# Substitutions in a minibinder against an ASCH domain-containing protein

The target is an ASCH domain-containing protein from Streptomycetaceae.

Target sequence: MSEPAGTPQSFTTLWTNDLCRHLARGGYAGRRLRVLFGGPHQSLPSFRLAGVKPGDRVFPVRVHRTRLHVLGRLKVARIIPYGEAADELAKLPDWSPLEGGCVSEVLVGPPGTPLDFGTTVPGELLERLTYRSRRAERRLRFVEDGRLMRSIGLQGVYRLAPESAAELGRLVDAAAAAGAPAAPTAPPVSPG

Starting minibinder: SEARDAALIEKLLSEVFLTQNPLIEDGPDEDPEVLYKKLTAKAEANLAEAKKQGMSPKAYKTLKNSLQGMLSKFKSSMEPSNN

Computed backbone of the complex, before any changes:
């Protein structure tokens, strides 16, 4: 089904397990996403090159022990060159642990979903998870028997097919609802 | 200049990234080992290009470290995810 022009698109971006461990130890679980950092760095892929625009949504994901985890969702309000982002970042809670060494762009948005490291994509959904190019839809590569055998197919910022975006959104929304009346998150731990 | 070198770093890193994923929406079609060799060759070519364009030693070291990190993480992503 063709989408109208201007329909928001959704993307995944892959986070490393080292980054996720660092954030969890730093008390970031439960905090609402406000920013994502990007650029042509292997761990911080370029959102501009992937075609992310204001109004779109980005789901950070990670692969841990053959399970795909969806960590949250940020709605993009602006994409700012990193060298021009200081004033905008100063208005936000400290998310500097997400910064890599080669950051060139910052996505900012309204408070997103709470960051959550425990939500797995069920194997049935993983088997049908689909990414969309302008001309075709492609299944996520390297999925076997409900397990993701390699993360290389997620290494980038890739556009989800609409149904896959809706399914990931439902997982993230369910996780946020389950935690919404929960205790406040631990205070952040400054990395340095 | 620092601004010129920073822009050149981003350009040269982007070219290696696009070698990994020449059709961003479709992902790579090639065997990961073949793609790794292509990425390595492109990274080496782009380091040579940075020298040819007169990149400062500090900026060159930043570019080299970033490319080495990119290649290391790509190689890691080729491994089975069950570890």
């Amino acid at each position: 089904m063709s989408e109208p022009a201007g329909t928001p698109q959704s993307f995944t971006t892959l986070w490393t397990n080292d980054l996720c461990r660092h954030l969890a130890r730093g008390g970031y679980a439960g905090r609402r996403l406000r920013v994502l950092f990007g650029g042509p760095h292997q761990s911080l892929p370029s959102f501009r090159l992937a075609g992310v625009k204001p109004g779109d949504r980005v789901f950070p994901v990670r692969v841990h022990r053959t399970r795909l985890h969806v960590l949250g969702r940020l709605k993009v309000a602006r994409i700012i060159p990193y060298g021009e982002a200081a004033d905008e970042l100063a208005k936000l809670p400290d998310w500097s642990p997400l910064e890599g060494g080669c950051v060139s762009e910052v996505l900012v948005g309204p408070p997103g979903t709470p960051l959550d490291f425990g939500t797995t994509v069920p194997g049935e959904l993983l088997e049908r998870l689909t990414y969309r190019s302008r001309r075709a839809e492609r299944r996520l590569r390297f999925v076997e028997d409900g397990r993701l055998m390699r993360s290389i197919g997620l290494q980038g910022v890739y556009r989800l097919a609409p149904e896959s975006a809706a399914e990931l959104g439902r997982l993230v929304d369910a996780a946020a609802a389950a935690g919404a009346p929960a205790a406040p998150t631990a205070p952040p731990v400054s990395p340095g | 200049s620092e601004a010129r070198d920073a822009a050149l770093i981003e350009k040269l890193l982007s070219e290696v990234f696009l070698t990994q994923n020449p059709l961003i929406e479709d992902g790579p079609d090639e065997d990961p080992e073949v793609l790794y060799k292509k990425l390595t060759a492109k990274a080496e070519a782009n380091l040579a290009e940075a020298k040819k364009q007169g990149m400062s030693p500090k900026a060159y070291k930043t570019l080299k470290n970033s490319l080495q990190g990119m290649l290391s993480k790509f190689k890691s992503s080729m491994e089975p995810s069950n570890n």

Every structure and outcome below comes from a computational prediction, and none has been confirmed by experiment.

## E10Y/E25L

Q: How should the E10Y/E25L mutant rank against the starting design in predicted binding?

A: Level with it. Two glutamates in the binder's first helix give way to an aromatic and an aliphatic side chain. Neither version can be placed reliably on the target, so there are no contacts to compare. The starting design remains the incumbent, the best so far and the base for the next mutant.

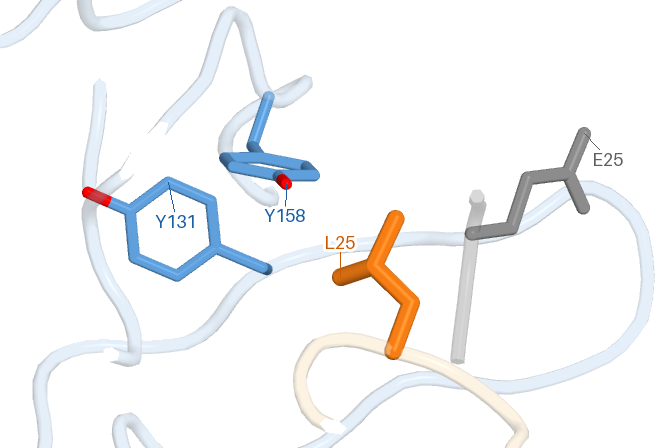
E25L near target Tyr131 and Tyr158, with the old binder laid onto the new pose, the old side chain gray, the new one orange and target residues blue. Throughout, dashed lines are the polar contacts of just the one model drawn; some don't hold up in repeat predictions, and the text doesn't count them.

## I24V

Q: Is I24V predicted to be harmful or helpful?

A: Neither, apparently. Valine keeps the branched, hydrophobic character of this first-helix residue with one carbon fewer. The binder's placement stays uncertain, and the substitution is not kept.

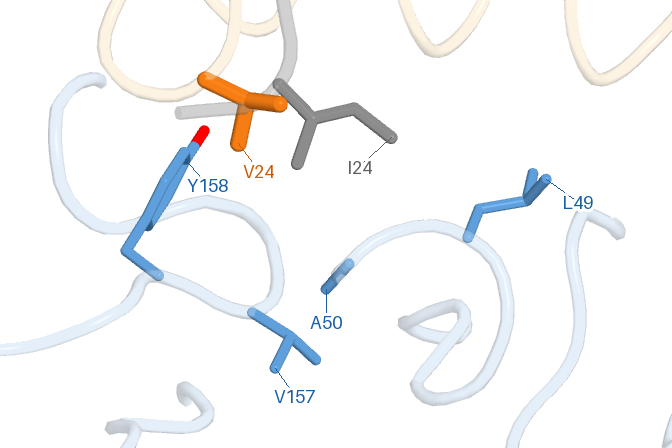
I24V with target Leu49, Ala50, Val157 and Tyr158.

## I24L/D29L

Q: Is the I24L/D29L mutant expected to bind worse than the incumbent?

A: No, they're comparable. Binder Ile24 becomes its isomer leucine, and Asp29 in the following loop trades its charge for a hydrophobic side chain. No dependable binding mode emerges, and the incumbent stays.

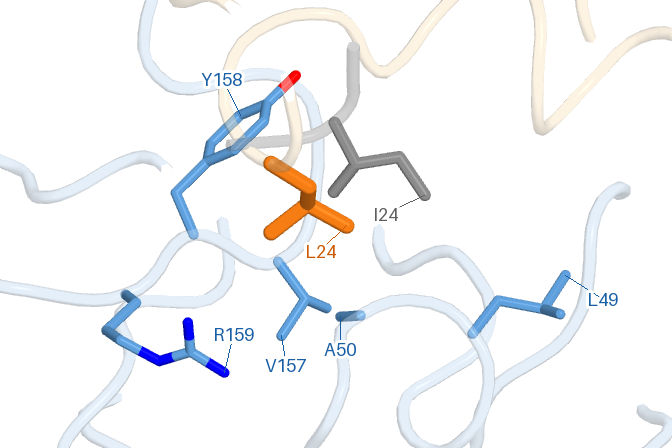
I24L with target Leu49, Ala50, Val157, Tyr158 and Arg159.

## E30Q/E79D

Q: Is E30Q/E79D a gain or a loss for predicted binding?

A: Seemingly a loss. Both substitutions fall in binder loops: one neutralizes Glu30, and the other shortens Glu79 while keeping its charge. With the docking uncertain before and after, contacts cannot explain the decline.

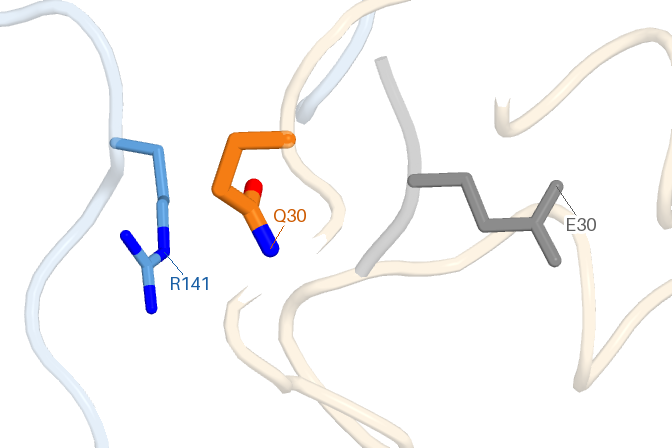
E30Q with target Arg141.

## D29L/E79D

Q: Would the binder be expected to bind better or worse after D29L/E79D?

A: Worse, apparently. Again neither structure offers trustworthy contacts. E79D has now appeared in two losing pairs, whereas D29L was tolerated alongside I24L. That casts suspicion on the shorter acid at binder position 79, though neither mutant isolates it.

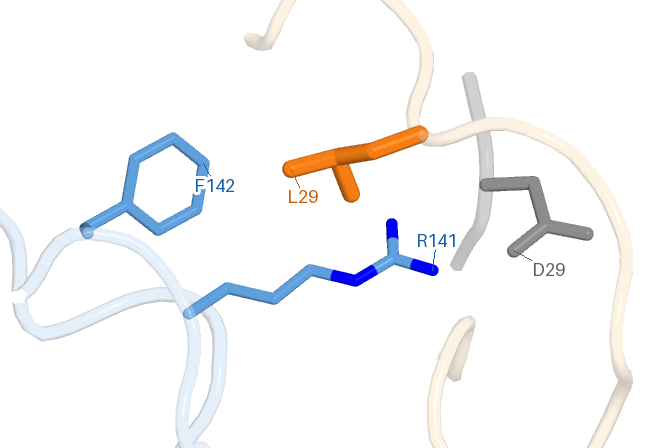
D29L with target Arg141 and Phe142.

## E25Y/M70V

Q: After E25Y/M70V, is the binder predicted to hold the target more or less tightly?

A: Apparently neither. This mutant does settle into an interpretable pose, with Tyr25 in its first helix resting against target Tyr158, while Val70 in its third helix makes no consistent contact. The aromatic pairing comes with no clear overall advantage, so both substitutions are dropped.

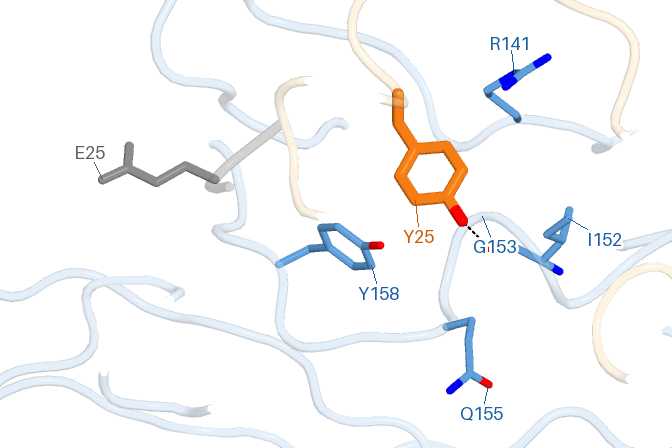
E25Y with target Arg141, Ile152, Gln155 and Tyr158, the old binder laid onto the new pose.

## K73N

Q: Where should the K73N mutant rank against the incumbent in modelled binding?

A: Above it. A long, positive lysine in the third helix becomes a short, neutral amide. The previously uncertain pose is now defined, and binder Asn73 hydrogen-bonds to the backbone of target Pro40. That bond may help, as may shedding positive charge near an arginine-rich target surface. K73N is carried forward as the new incumbent.

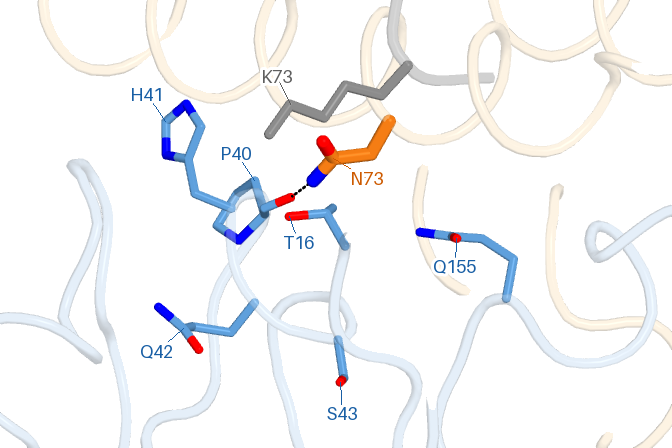
K73N with target Thr16, Pro40, His41, Gln42, Ser43 and Gln155.

## D29Y

Q: Does D29Y look harmful or helpful in the prediction?

A: Harmful, apparently. In the incumbent, loop residue Asp29 forms salt bridges with target Arg138 and Arg141 and lies against the latter. Tyrosine has no negative charge to offer them, which plausibly explains why the mutant no longer docks reliably.

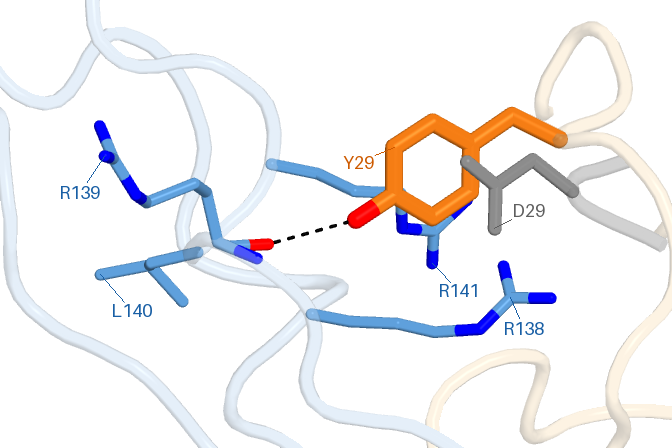
D29Y with target Arg138, Arg139, Leu140 and Arg141.

## E10K/E25W

Q: Is the E10K/E25W mutant predicted to be worse at binding than the incumbent?

A: Yes, worse. Binder Glu10 only grazes target Ser104, and binder Glu25 only grazes target Arg134, yet replacing both leaves the pose uncertain. Losing two acids and adding a lysine may suit this basic surface poorly, or the tryptophan may be too bulky. The two substitutions cannot be judged separately here.

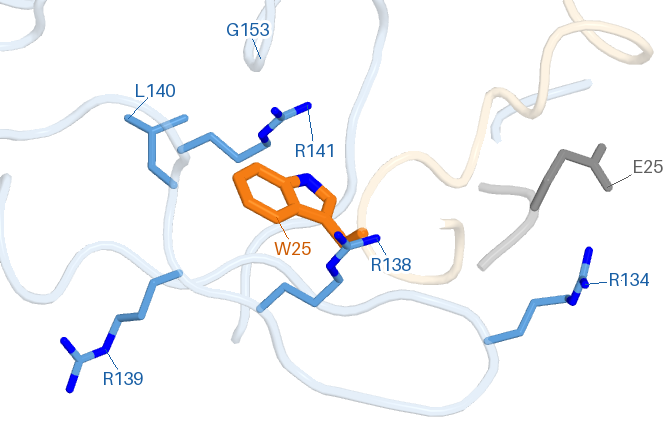
E25W with target Arg134, Arg138, Arg141 and Gly153, the mutant laid onto the earlier design's pose.

## S77Y

Q: Does S77Y come out as a gain or a loss for computed binding?

A: Seemingly a loss. Ser77, in the binder's third helix, nestles against target Ile152, and their backbones share a hydrogen bond. With tyrosine there, the binder has no settled position. Such a close approach of the main chains probably leaves little room for a ring.

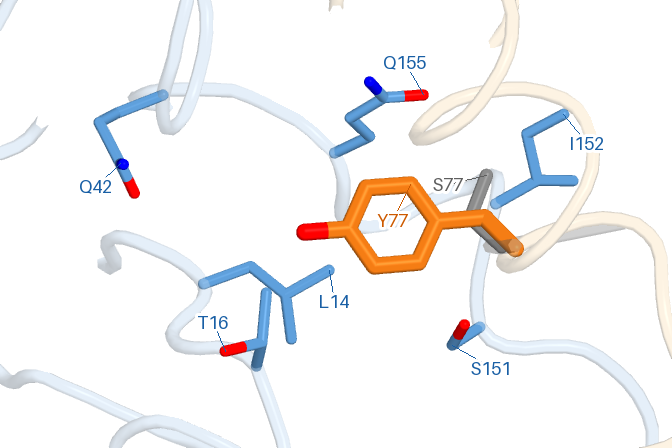
S77Y with target Leu14, Thr16, Gln42, Ser151, Ile152 and Gln155.

## S81P

Q: Would predicted binding be better or worse after S81P?

A: Far worse, apparently. Ser81, in the binder's C-terminal tail, makes main-chain hydrogen bonds with the backbones of target Arg65, Thr66 and Met149, and also bonds to the backbone of target Leu148. Proline lacks an amide hydrogen and restricts the chain's shape, so it probably disrupts this network. The mutant cannot be placed with any certainty.

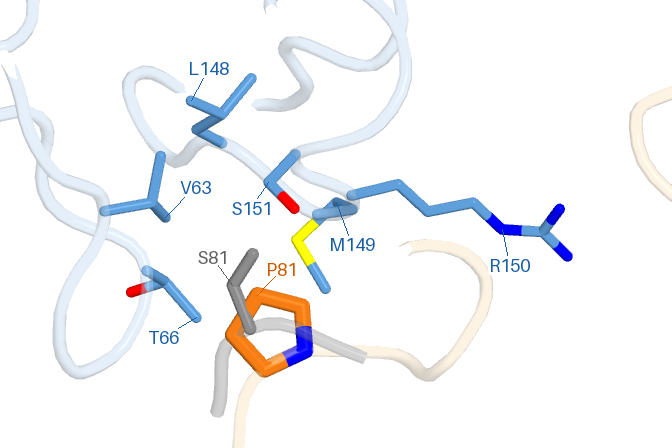
S81P with target Val63, Thr66, Leu148, Met149, Arg150 and Ser151.

## N65S/E79D

Q: After N65S/E79D, is the binder expected to bind more or less avidly?

A: Less avidly, it seems. Asn65 in the binder's third helix only brushes target Cys102, and Glu79 in its tail only brushes target Met149 and Arg150. Shortening both leaves the pose unresolved, which such faint contacts do not explain. This is a third losing pair containing E79D, suggestive but short of proof.

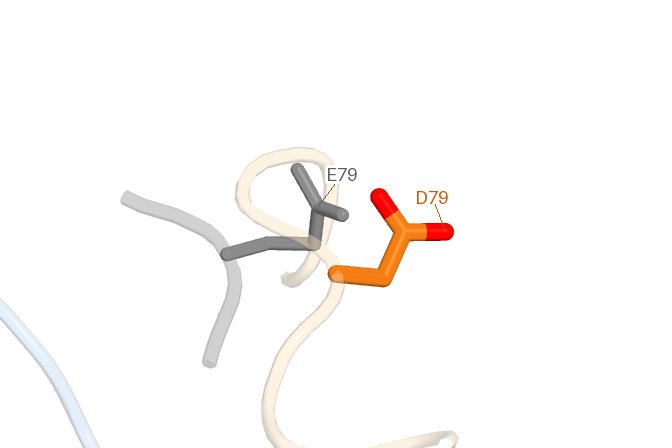
E79D, with no target residue close enough to be drawn.

## P22R/S66N

Q: How should the P22R/S66N mutant rank against the incumbent in predicted binding?

A: Far above it. In the binder's third helix, Ser66 had only skimmed target Pro40 and Cys102, whereas Asn66 sits against target His41 and Gln42 and hydrogen-bonds to the Gln42 backbone. In the first helix, Pro22 had marginal contact with target Arg138, and Arg22 now lies near target Arg134, a normally unfavorable meeting of like charges.

The pose also shifts. Binder Leu13 gains contact with target Pro40 and His41, and binder Phe17 exchanges target Leu44 for Pro40. Binder Asn73 and Ser81 lose their hydrogen bonds to the backbones of target Pro40 and Leu148, respectively. The longer amide at position 66 is a tempting explanation, but removing a proline could also let the first helix sit better, so neither substitution gets sole credit. Both join K73N in the new incumbent.

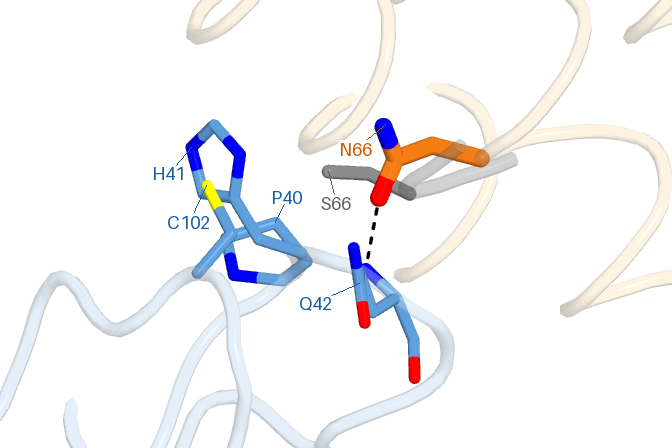
S66N with target Pro40, His41, Gln42 and Cys102.

## N66E

Q: Is N66E harmful or helpful to modelled binding?

A: Neither, apparently. Binder Glu66 keeps the contact with target His41 and the hydrogen bond to the target's Gln42 backbone, though it no longer lies snugly against Gln42. The position seems to accept either polar side chain. The incumbent keeps Asn66.

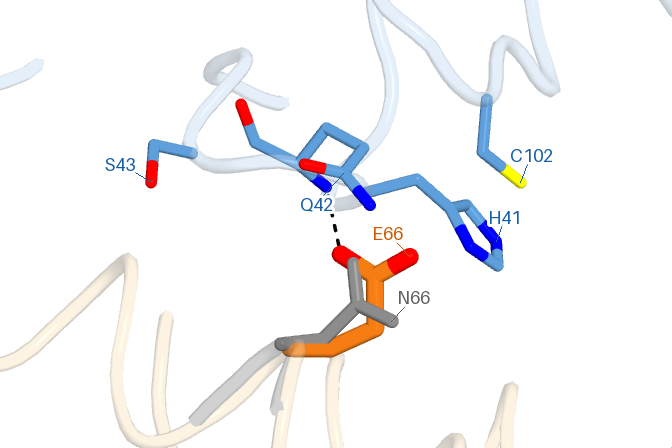
N66E with target His41, Gln42, Ser43 and Cys102.

## I9Y

Q: Is the I9Y mutant expected to bind worse than the incumbent?

A: No, they're comparable. Position 9 in the binder's first helix makes no lasting target contact as either residue. Nearby, binder Ser14 gains target Leu49, binder Leu13 loses target His41, and binder Phe17 moves from target Pro45 and Ser46 to His41 and Gln42. These exchanges may cancel out, and Ile9 stays.

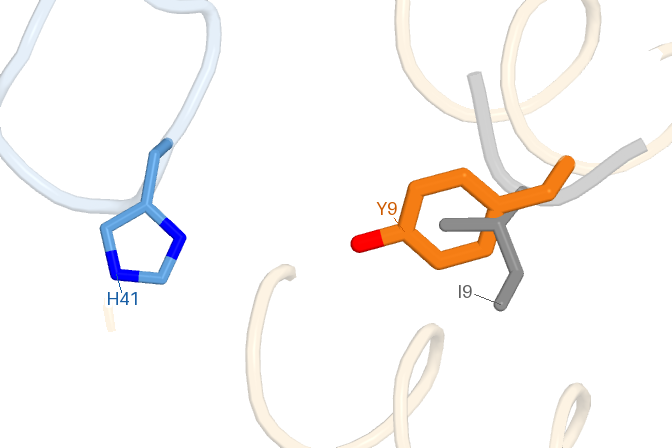
I9Y with target His41.

## E25A

Q: Would you call E25A a gain or a loss for predicted binding?

A: Seemingly a wash. Binder Glu25 leans on target Ser133 and Tyr158. Alanine keeps the Tyr158 contact, and its backbone hydrogen-bonds to target Arg138. That arginine also gains a bond to the backbone of binder Gly27 and a salt bridge with binder Asp29. Binder Asp26 bonds to target Ser133, while binder Ile24 loses target Gln155. The neighbors appear to compensate for the trimmed side chain, and the incumbent stands.

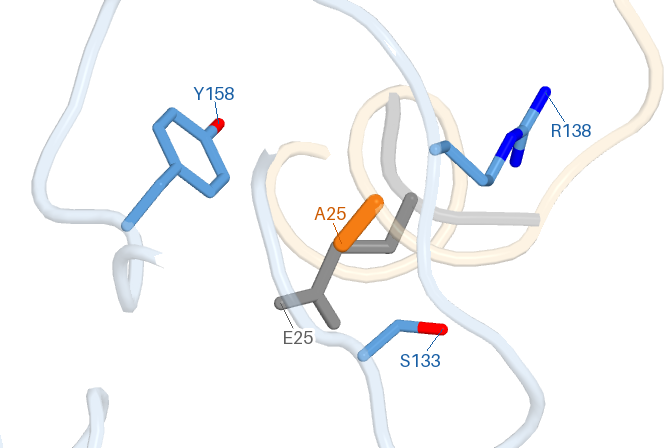
E25A with target Ser133, Arg138 and Tyr158.

## S77M

Q: Would the binder be predicted to bind better or worse after S77M?

A: Worse, apparently. Binder Ser77 touches target Ile152 and Gln155 and shares backbone hydrogen bonds with target Ser151 and Ile152. Methionine keeps most of this and reaches target Leu14, but gives up the Ser151 bond.

Elsewhere, binder Met70 meets target Gln42 and binder Ser81 regains its bond to target Leu148, while binder Leu13 and Ile24 part from target Pro40 and Gln155, respectively. As with tyrosine, extra bulk at position 77 seems to disturb a close fit.

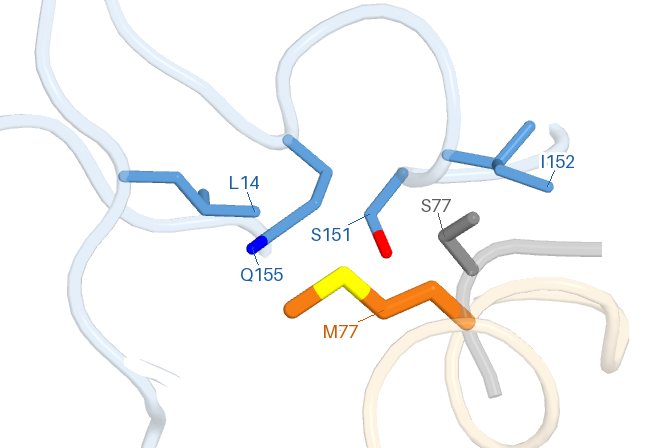
S77M with target Leu14, Ser151, Ile152 and Gln155.

## F17Y

Q: After F17Y, is the binder modelled to bind more or less avidly?

A: Apparently neither. Either ring at this first-helix position lies against target Pro40, Pro45, Ser46 and Leu49, and tyrosine adds a hydrogen bond to the Ser46 backbone. Binder Ser81 gains a bond to the backbone of target Leu148, while binder Gln20 loses its bond to that of target Gln155. The ring seems to matter more than the hydroxyl, and Phe17 is retained.

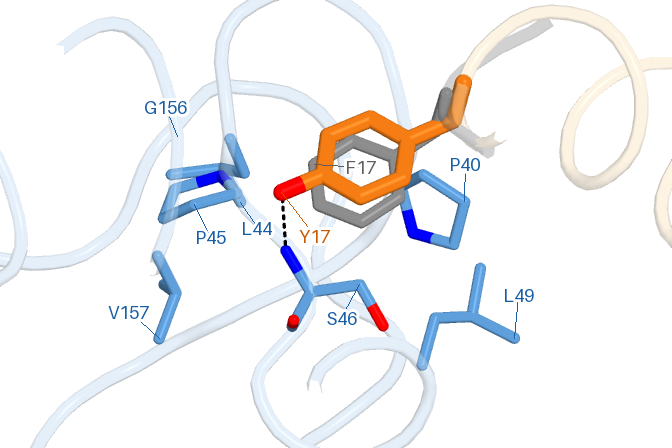
F17Y with target Pro40, Leu44, Pro45, Ser46 and Leu49.

## The resulting design

The best design overall is P22R/S66N/K73N, which has a confidently modelled interface and is predicted to bind far better than the start.

Final sequence: SEARDAALIEKLLSEVFLTQNRLIEDGPDEDPEVLYKKLTAKAEANLAEAKKQGMSPKAYKTLKNNLQGMLSNFKSSMEPSNN

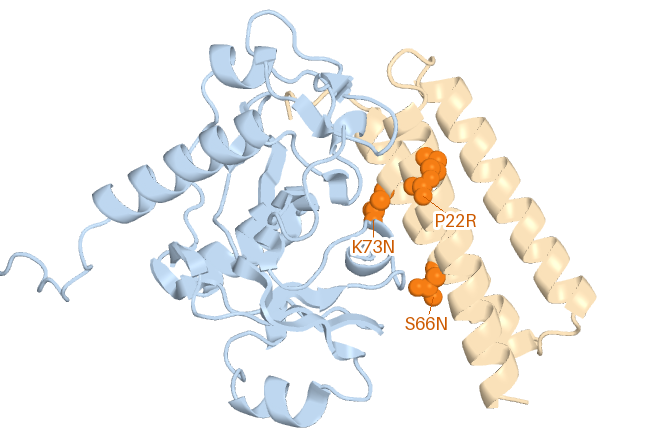
The whole final complex, with the target pale blue, the binder pale orange and the side chains that differ from the start as orange spheres.

## What this target wants from a binder

The predictions favor a hydrophobic face on the binder's first helix. Leu13, Phe17 and Leu18 cover the target patch around Pro40, His41, Pro45 and Leu49, with phenylalanine or tyrosine acceptable at position 17, and binder Ile24 meets target Gly153, Gln155 and Tyr158. Polar binder residues Glu10, Gln20 and Asn21 add hydrogen bonds to target His41, Gln155 and Tyr158, respectively.

In the binder's following loop, the backbones of Pro28 and Glu30 engage target Arg141, and aspartate is favored over tyrosine at position 29. Binder Pro32 and Phe74 supply nonpolar surface for target Ile152.

Along the third helix and tail, the predictions favor modest polar side chains and an accessible backbone. That means asparagine or glutamate at binder position 66 beside target His41 and Gln42, and asparagine over lysine at 73, even though its original hydrogen bond does not survive the shift in pose. It also means serine at 77 and 81, where the two backbones pair up. Binder Arg22 belongs to the best design, but its own contribution is unknown.

Above all, the predictions argue against proline at binder position 81, and then against bulky residues at 77. They also disfavor E10K/E25W and every tested pair containing E79D. A new contact alone is no assurance of improvement, since it often comes with the loss of another.